# Interface variants of a minibinder against the flagellar protein FlgN

The target was the flagellar protein FlgN from Lachnospiraceae.

Target sequence: MNEELLLEILKQYRKQYNHVNEISRITRELETALQRNDTVSVQLLLGMRGEEMAEADGCRKNIRILSENVQEEDRERMERLLCAEPEVIRMEEGLTRQESSFLNQISDMHQKIKGILKAVVEVDKVLSKRLAGEKSYYVS

Starting binder sequence: MSPEEAEARRQRALFVKNSARLILEIKLSRVKMSKKEKKKALKKIFKELTKGDDEDDEDLKEAKEEALKEVQ

Modelled complex:
Amino acid sequence: MNEELLLEILKQYRKQYNHVNEISRITRELETALQRNDTVSVQLLLGMRGEEMAEADGCRKNIRILSENVQEEDRERMERLLCAEPEVIRMEEGLTRQESSFLNQISDMHQKIKGILKAVVEVDKVLSKRLAGEKSYYVS
Amino acid sequence: MSPEEAEARRQRALFVKNSARLILEIKLSRVKMSKKEKKKALKKIFKELTKGDDEDDEDLKEAKEEALKEVQ
Repeated sequence: MNEELLLEILKQYRKQYNHVNEISRITRELETALQRNDTVSVQLLLGMRGEEMAEADGCRKNIRILSENVQEEDRERMERLLCAEPEVIRMEEGLTRQESSFLNQISDMHQKIKGILKAVVEVDKVLSKRLAGEKSYYVS
Repeated sequence: MSPEEAEARRQRALFVKNSARLILEIKLSRVKMSKKEKKKALKKIFKELTKGDDEDDEDLKEAKEEALKEVQ
């Protein structure tokens, strides 16, 4: 595998991590704005979150393009090692120290991103349920 | 319908679309999907998020159609 390619992938994961952190922050602000019925803020926050989501999606697409920019002989190895658990990376033979370092940093970023997004989805489920109840108030 | 009720309905639709996109992106981080598979997943997500909503809600219908058109 190419160390320069792994570095480019890591940069995309770091960018994605930053956008996902913004998504989390905006989601907490969104929860507060909904509680106080601040419709102007809710609309602005949804727009801001949408922009951050588009940026994170761009990072995901770039990572896919980069990870597919390998020789056919390296494709299986890239699929196995990209975002792999640290012990899988450690046990892989033939990695340079720098390749191992980049792969471990990528794995760390990926896990942090997944954790944040999982928490955001849980908040969204609660907010969705609450808003459905508010609609019931207006109808009755 | 009051202006306050119309605004709440529109706000609900914007939230649902935003949330559905987020949930789809999480699925895409785990599994590569064709355009057809993405649309099918998005329809399921919308159905789950809108359980208990009025089926005649035009703002939700529009939000769903917009989200489906944006799928690449």

All structures and effects on binding described here were computed by a model, and none was measured.

## The first helix and its outer contacts

Trial 1 made the edit R12V in the binder's first helix, where Arg12 hydrogen-bonded to target Ser128 and lay against Leu131 and Ala132. Predicted binding was greatly reduced relative to the starting design, which remained the baseline. The variant could not be placed reliably on the target, perhaps because valine offers no side-chain hydrogen bond and is poorly suited to a helix.

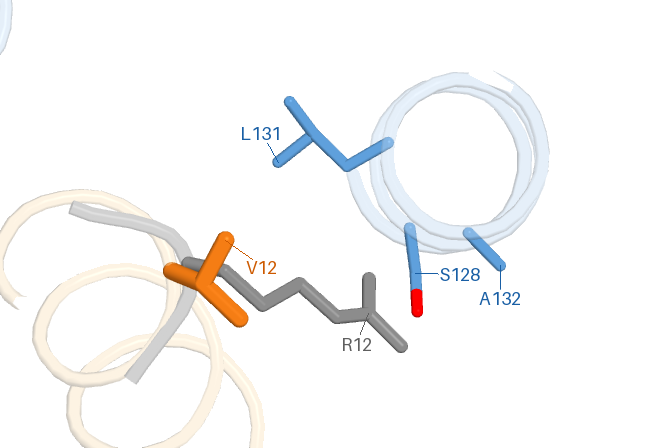
R12V laid onto the baseline pose, with the old side chain in gray, the new one in orange and target Ser128, Leu131 and Ala132 in blue. Only one of the repeated predictions is pictured each time, with dashes for its possible hydrogen bonds; the discussion ignores those that don't recur across predictions.

In trial 2, E7D+A8G changed binder Glu7, which rested against target Thr39, and Ala8, which had no steady partner. Predicted affinity fell sharply. The binder shifted, pairing Asp7 with target Lys114, while its Arg12 and Phe15 lost contacts with target Ser128. Both new residues favor helices less than those they replaced, so either may have loosened this segment.

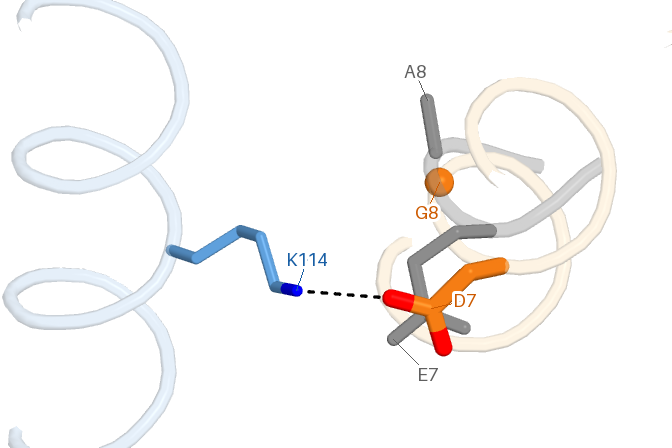
E7D+A8G near target Lys114, with the old binder laid onto the new pose.

Trial 3, E5V+L14K, altered binder Glu5, which made no lasting contact, and Leu14, which grazed target Gln43 and Leu46. The pair was predicted to be very damaging. The binder adopted a different pose, with Val5 against target Ala132 and Lys14 unengaged. Moving a nonpolar side chain along the helix may have encouraged this rearrangement.

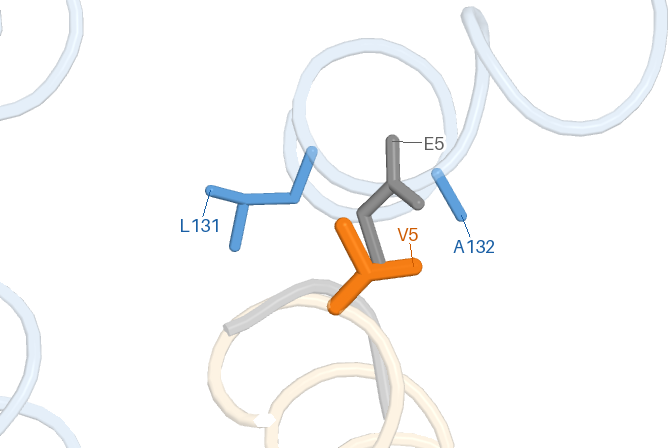
E5V near target Leu131 and Ala132, with the old binder laid onto the new pose.

Trial 4 tested R10L+L28A. Binder Arg10 had only brushed target Gln43, whereas Leu28 lay along target Arg60. Predicted affinity decreased steeply, and no dependable bound arrangement emerged. Lost packing at position 28 and an exposed leucine at position 10 were both plausible causes.

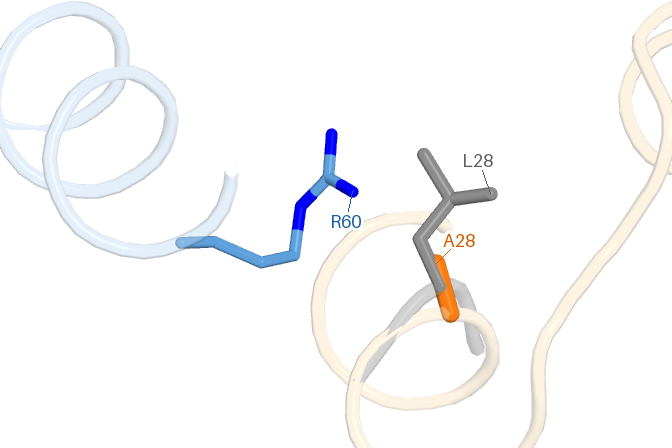
L28A beside target Arg60.

## The central face of the first helix and its surroundings

Trial 5 introduced E25L+E55P. Binder Glu25 formed a salt bridge with target Arg60 but also pressed against the like-charged Asp57, while Glu55, in a binder loop, had no regular partner. Predicted binding improved, and this variant became the baseline. Leu25 settled against target Met53, Ala56 and Asp57, and Pro55 stayed out of the interface. Exchanging charge repulsion for nonpolar packing was the likelier explanation, although proline may also have stiffened the loop.

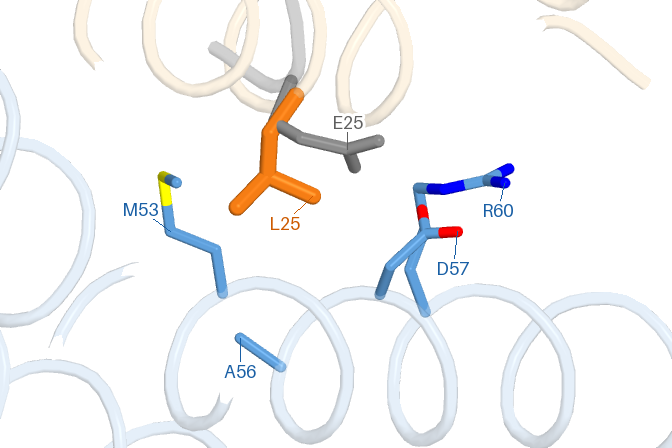
E25L among target Met53, Ala56, Asp57 and Arg60.

In trial 6, F15V+L28Y replaced binder Phe15, which nestled among target Leu30, Leu46, Asp124, Leu127, Ser128 and Leu131, and binder Leu28, next to target Arg60. This was predicted to be severely harmful. Val15 reached only target Leu46 and Asp124, Tyr28 hardly met Arg60, and binder Asn18 lost its hydrogen bonds to the target. Valine was probably too small for the leucine-rich hollow, though the tyrosine may have shared responsibility.

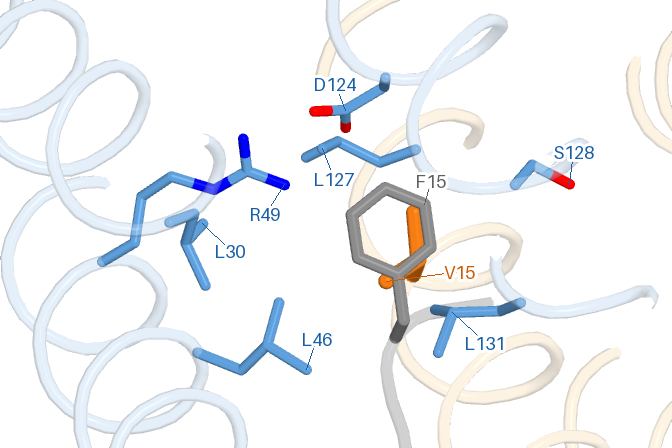
F15V with target Leu30, Leu46, Asp124, Leu127, Ser128 and Leu131.

Trial 7, F15L+S19A, changed the same phenylalanine together with binder Ser19, a hydrogen-bond partner of target Asp124. Predicted binding was reduced. Leu15 held target Leu127, Ser128 and Leu131 but no longer reached Leu30 or Leu46, and Ala19 touched Asp124 without bonding to it. Leucine seemed to replace the ring only in part, but that effect could not be separated from the missing hydroxyl.

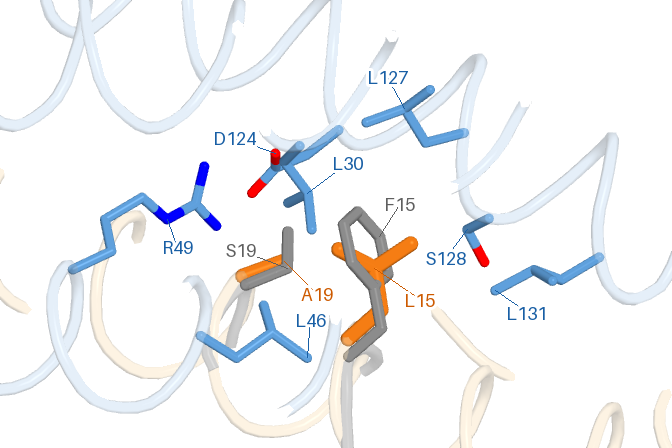
F15L+S19A with target Leu30, Leu46, Asp124, Leu127, Ser128 and Leu131.

Trial 8 made the single edit R12S, removing the binder arginine that engaged target Ser128, Leu131 and Ala132. It was predicted to be tolerated, with no clear gain, and the baseline was kept. Ser12 made glancing contact with target Lys135, and binder Arg10 gained a hydrogen bond to target Gln43, which may have compensated. Arginine was thus dispensable in this background, suggesting that the earlier valine result reflected more than its removal.

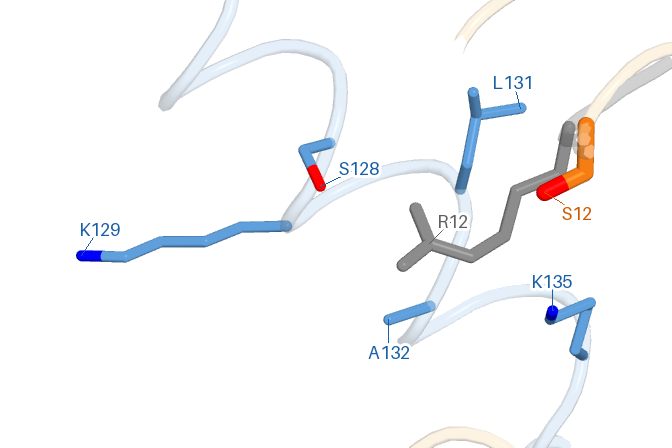
R12S near target Ser128, Leu131, Ala132 and Lys135.

In trial 9, R21A+L28Y altered binder Arg21, which hydrogen-bonded to the backbone of target Gly50 and lay over Met53, and binder Leu28, the neighbor of target Arg60. A large fall in predicted affinity followed. Ala21 scarcely reached Met53, Tyr28 had no steady contact, and binder Lys32 lost its salt bridge to target Glu68. Arg21 may have served as an anchor, but L28Y was also present in trial 6 and could have been costly in itself.

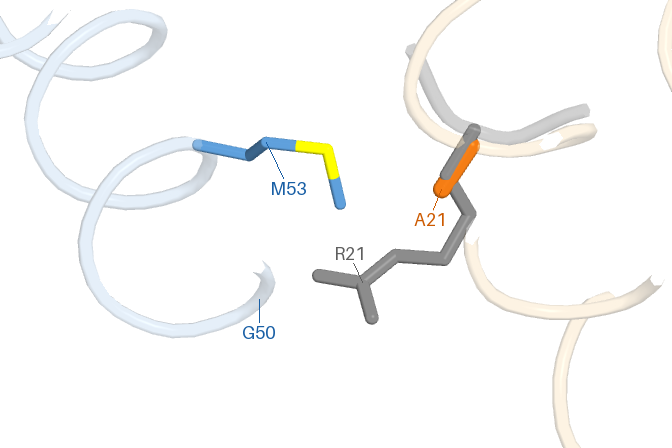
R21A beside target Gly50 and Met53.

Trial 10 tested N18F alone. Binder Asn18 sat against target Leu46 and hydrogen-bonded to both its backbone and target Arg49. Predicted binding was strongly reduced. Phe18 lay across target Leu46, Gly50 and Met53 without those bonds, and binder Phe15 lost touch with target Leu30. The site apparently suited a compact polar group, for which nonpolar bulk was no substitute.

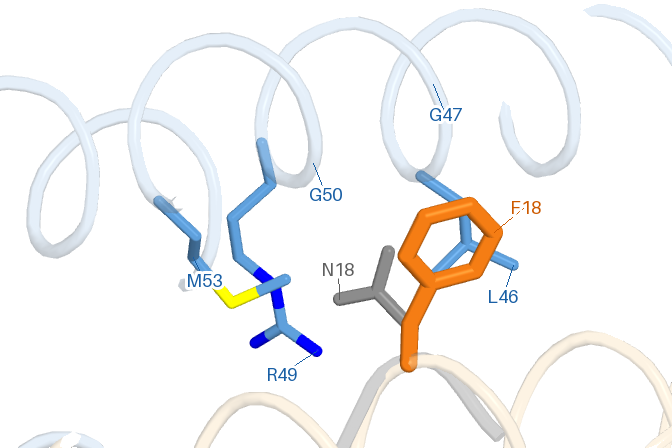
N18F with target Leu46, Arg49, Gly50 and Met53.

Trial 11, Q11W+F15N, replaced binder Gln11, adjacent to target Val42, and binder Phe15 in its leucine-lined hollow. The combination was predicted to be highly damaging, and the binder's position became uncertain. A small polar amide would be a poor match for that hollow, although the bulky tryptophan may also have interfered.

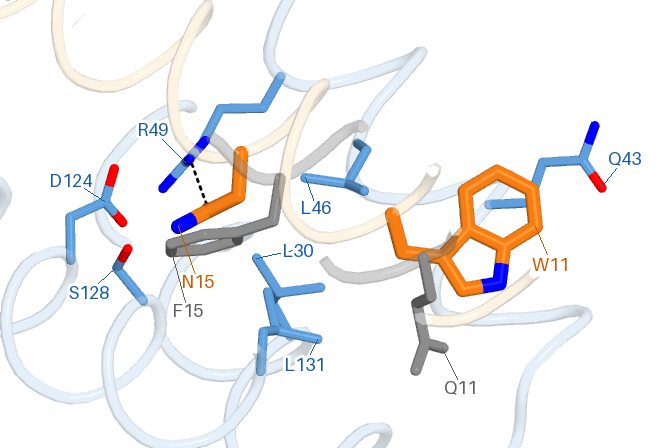
Q11W+F15N near target Leu30, Gln43, Leu46, Asp124 and Leu131.

In trial 12, F15L+L25A shrank both Phe15 and the binder leucine that contacted target Met53, Ala56 and Asp57. Predicted affinity decreased. The binder took up another pose, with Leu15 against target Met53, Val120, Val121 and Asp124, and Ala25 against target Tyr137. Trimming both nonpolar side chains may have left too little to hold the helix in register.

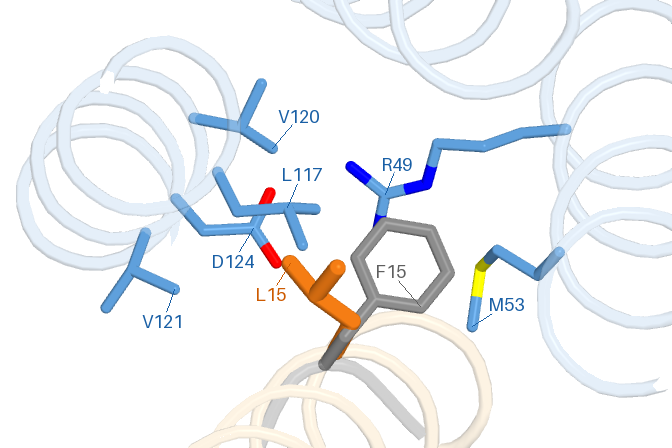
F15L near target Met53, Val120, Val121 and Asp124, with the old binder laid onto the new pose.

Trial 13, L25V+D53E, changed the same leucine and the binder's loop residue Asp53, which skimmed target Ala132. Predicted affinity fell far below the baseline, and no trustworthy complex was obtained. Valine's shorter reach and weaker helical preference offered one explanation, but there were no contacts to confirm it or to exclude the loop edit.

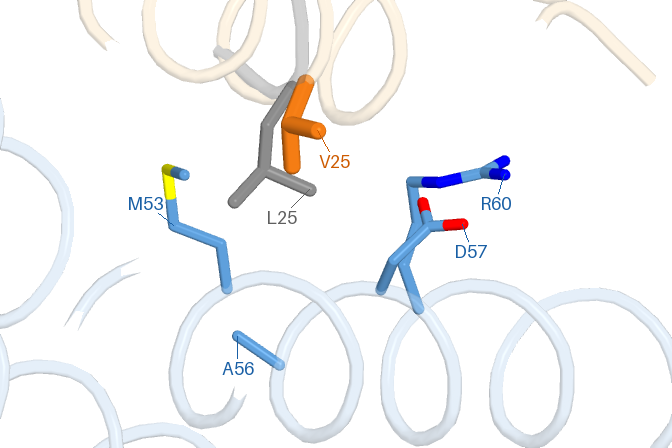
L25V laid onto the baseline pose, with target Met53, Ala56, Asp57 and Arg60.

Trial 14 introduced E7R+L22E. Binder Glu7 lightly touched target Thr39, while Leu22 sat among target Met53, Val120 and Val121. Predicted binding was essentially unchanged, and the edits were not kept. The pose was different, however: Arg7 hydrogen-bonded to the backbone of target Gln43, and Glu22 bonded to target His110 beside Ile113 and Lys114. The glutamate had apparently found more polar surroundings, so the result did not show that the original nonpolar site accepted a charge.

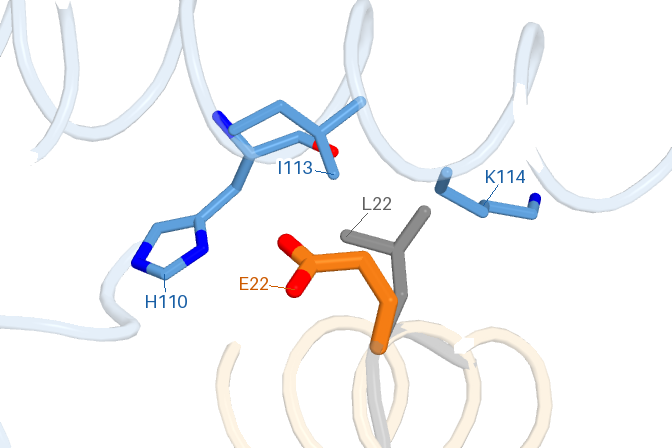
L22E near target His110, Ile113 and Lys114, with the old binder laid onto the new pose.

## The helix end facing target Lys114

Trial 15 reversed a charge with R30E, at a binder position that had no persistent target contact. Predicted affinity rose, and the edit joined the baseline. Glu30 came just within reach of target Lys114. Elsewhere, binder Leu22 gained contact with target Asp124, while binder Phe15 and Ile23 parted from target Leu30 and Val121, respectively. These small changes explained little, but an acid probably suited the nearby target Lys114 and Lys118 better than arginine had.

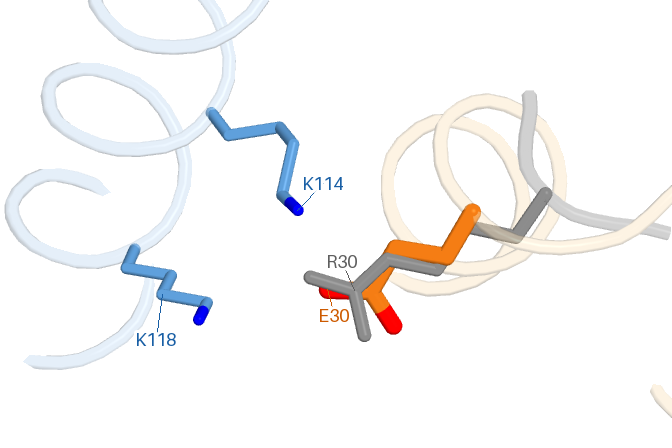
R30E beside target Lys114 and Lys118.

In trial 16, I26E+S29A replaced binder Ile26, which rested on target Leu117 and Val121, and Ser29, in marginal contact with target His110 and Lys114. The pair was predicted to be advantageous and was carried forward. Glu26 kept the isoleucine's partners, and the Ala29 backbone hydrogen-bonded to target His110. Binder Ile23, Leu25 and Glu30 also closed onto target Val121, Leu117 and Lys114, respectively. Alanine may have steadied the helix while glutamate complemented the neighboring lysines, but neither edit was tested alone.

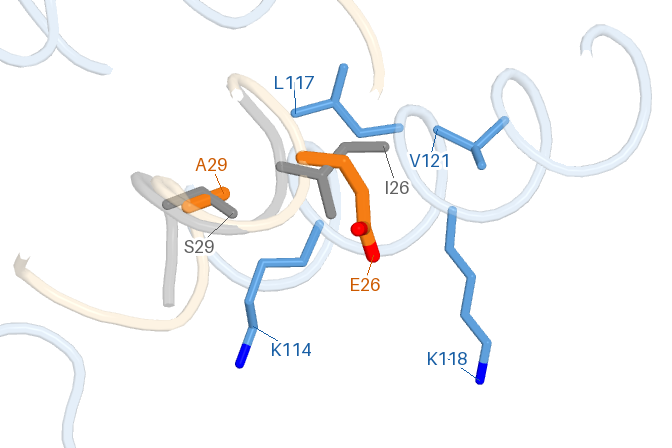
I26E+S29A with target Lys114, Leu117, Lys118 and Val121.

## The binder's amino-terminal edge

Trial 17, Q11F+L14I, changed binder Gln11 and Leu14, which lay against target Val42 and Gln43, respectively. The edits were predicted to be harmless but no more, so the baseline stood. Phe11 spread over target Leu34, Thr39, Val42, Gln43 and Leu131, whereas Ile14 only grazed target Leu46. Either the broader contact added little, or a loss at position 14 offset it.

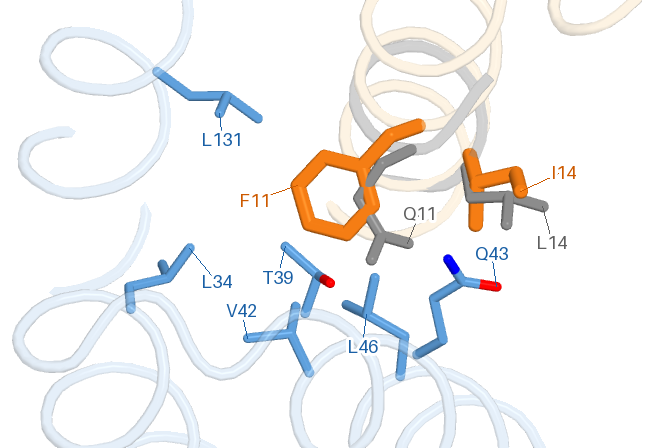
Q11F+L14I with target Leu34, Thr39, Val42, Gln43, Leu46 and Leu131.

Trial 18 applied E5G to a binder residue with no stable target partner. Predicted binding stayed about level, and the edit was not retained. Gly5 was equally unengaged, consistent with a position that contributed little in this pose.

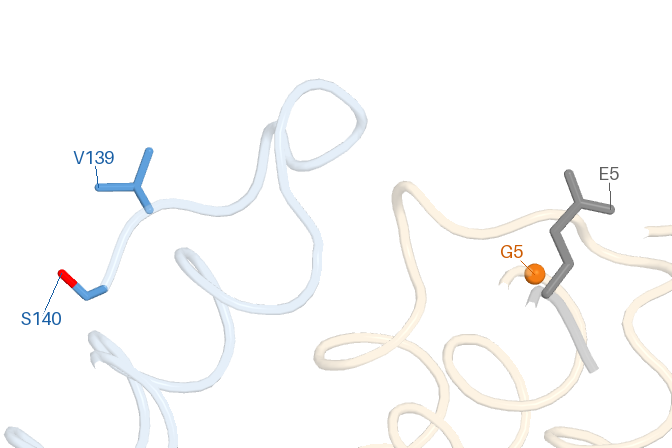
E5G with target Val139 and Ser140.

Trial 19 tested R9E+R12H. Binder Arg9 brushed target Lys135, and Arg12 hydrogen-bonded to target Ser128 while lying against Leu131. Predicted affinity decreased greatly. In a different pose, His12 bonded to target Asp124 and touched Lys125 and Ser128, with Glu9 at the fringe of Ser128. Since serine had been tolerated at position 12, the histidine itself or the charge reversal at position 9 seemed a likelier cause than the loss of Arg12 alone.

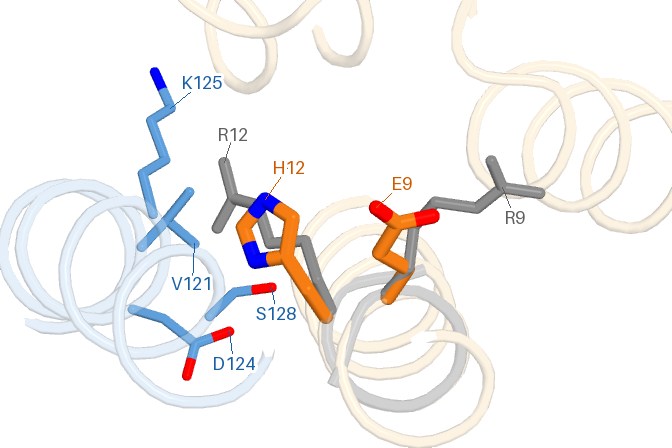
R9E+R12H near target Asp124, Lys125 and Ser128, with the old binder laid onto the new pose.

## The interface as a whole

The best design was the variant from trial 16, carrying E25L+I26E+S29A+R30E+E55P. Its predicted binding was greatly improved over the start, and its interface was modelled with confidence.

Final binder sequence: MSPEEAEARRQRALFVKNSARLILLEKLAEVKMSKKEKKKALKKIFKELTKGDDPDDEDLKEAKEEALKEVQ

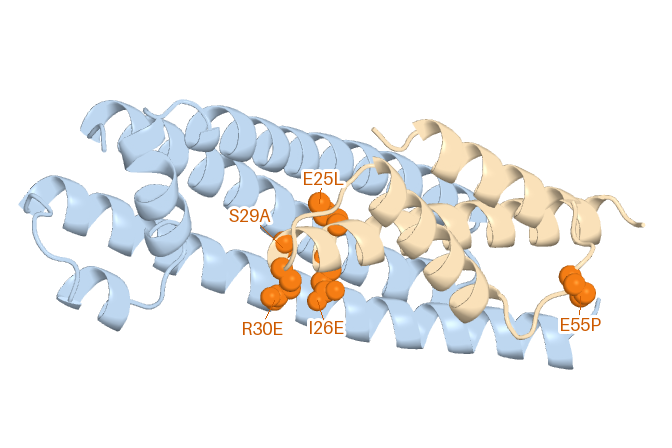
The final complex, with the target in pale blue, the binder in pale orange and side chains that differ from the start as orange spheres.

The predictions favored a binder helix with a nonpolar stripe: phenylalanine at position 15 against target Leu46, Leu127 and Leu131, and leucines at positions 22 and 25 around target Met53. Every variant lacking Phe15 had lower predicted affinity, although each carried a second edit. Polar binder residues flanked this stripe. Asn18, bonded to target Leu46 and Arg49, had the most direct support, while the evidence for Ser19 at target Asp124, Arg21 at target Gly50 and the nonpolar Leu28 at target Arg60 came from paired edits.

Near target Lys114, the predictions favored glutamate at binder position 30, which formed a salt bridge with that lysine in the final model, together with the pair Glu26 and Ala29. Binder position 12 accepted arginine or serine, and a larger ring at position 11 brought no evident benefit. The predictions argued against an acid facing target Asp57, aromatic bulk at binder position 18, valine at position 12 and a smaller or polar residue at position 15. More tentatively, they also disfavored shortening Leu25 or placing weak helix formers along the contact face.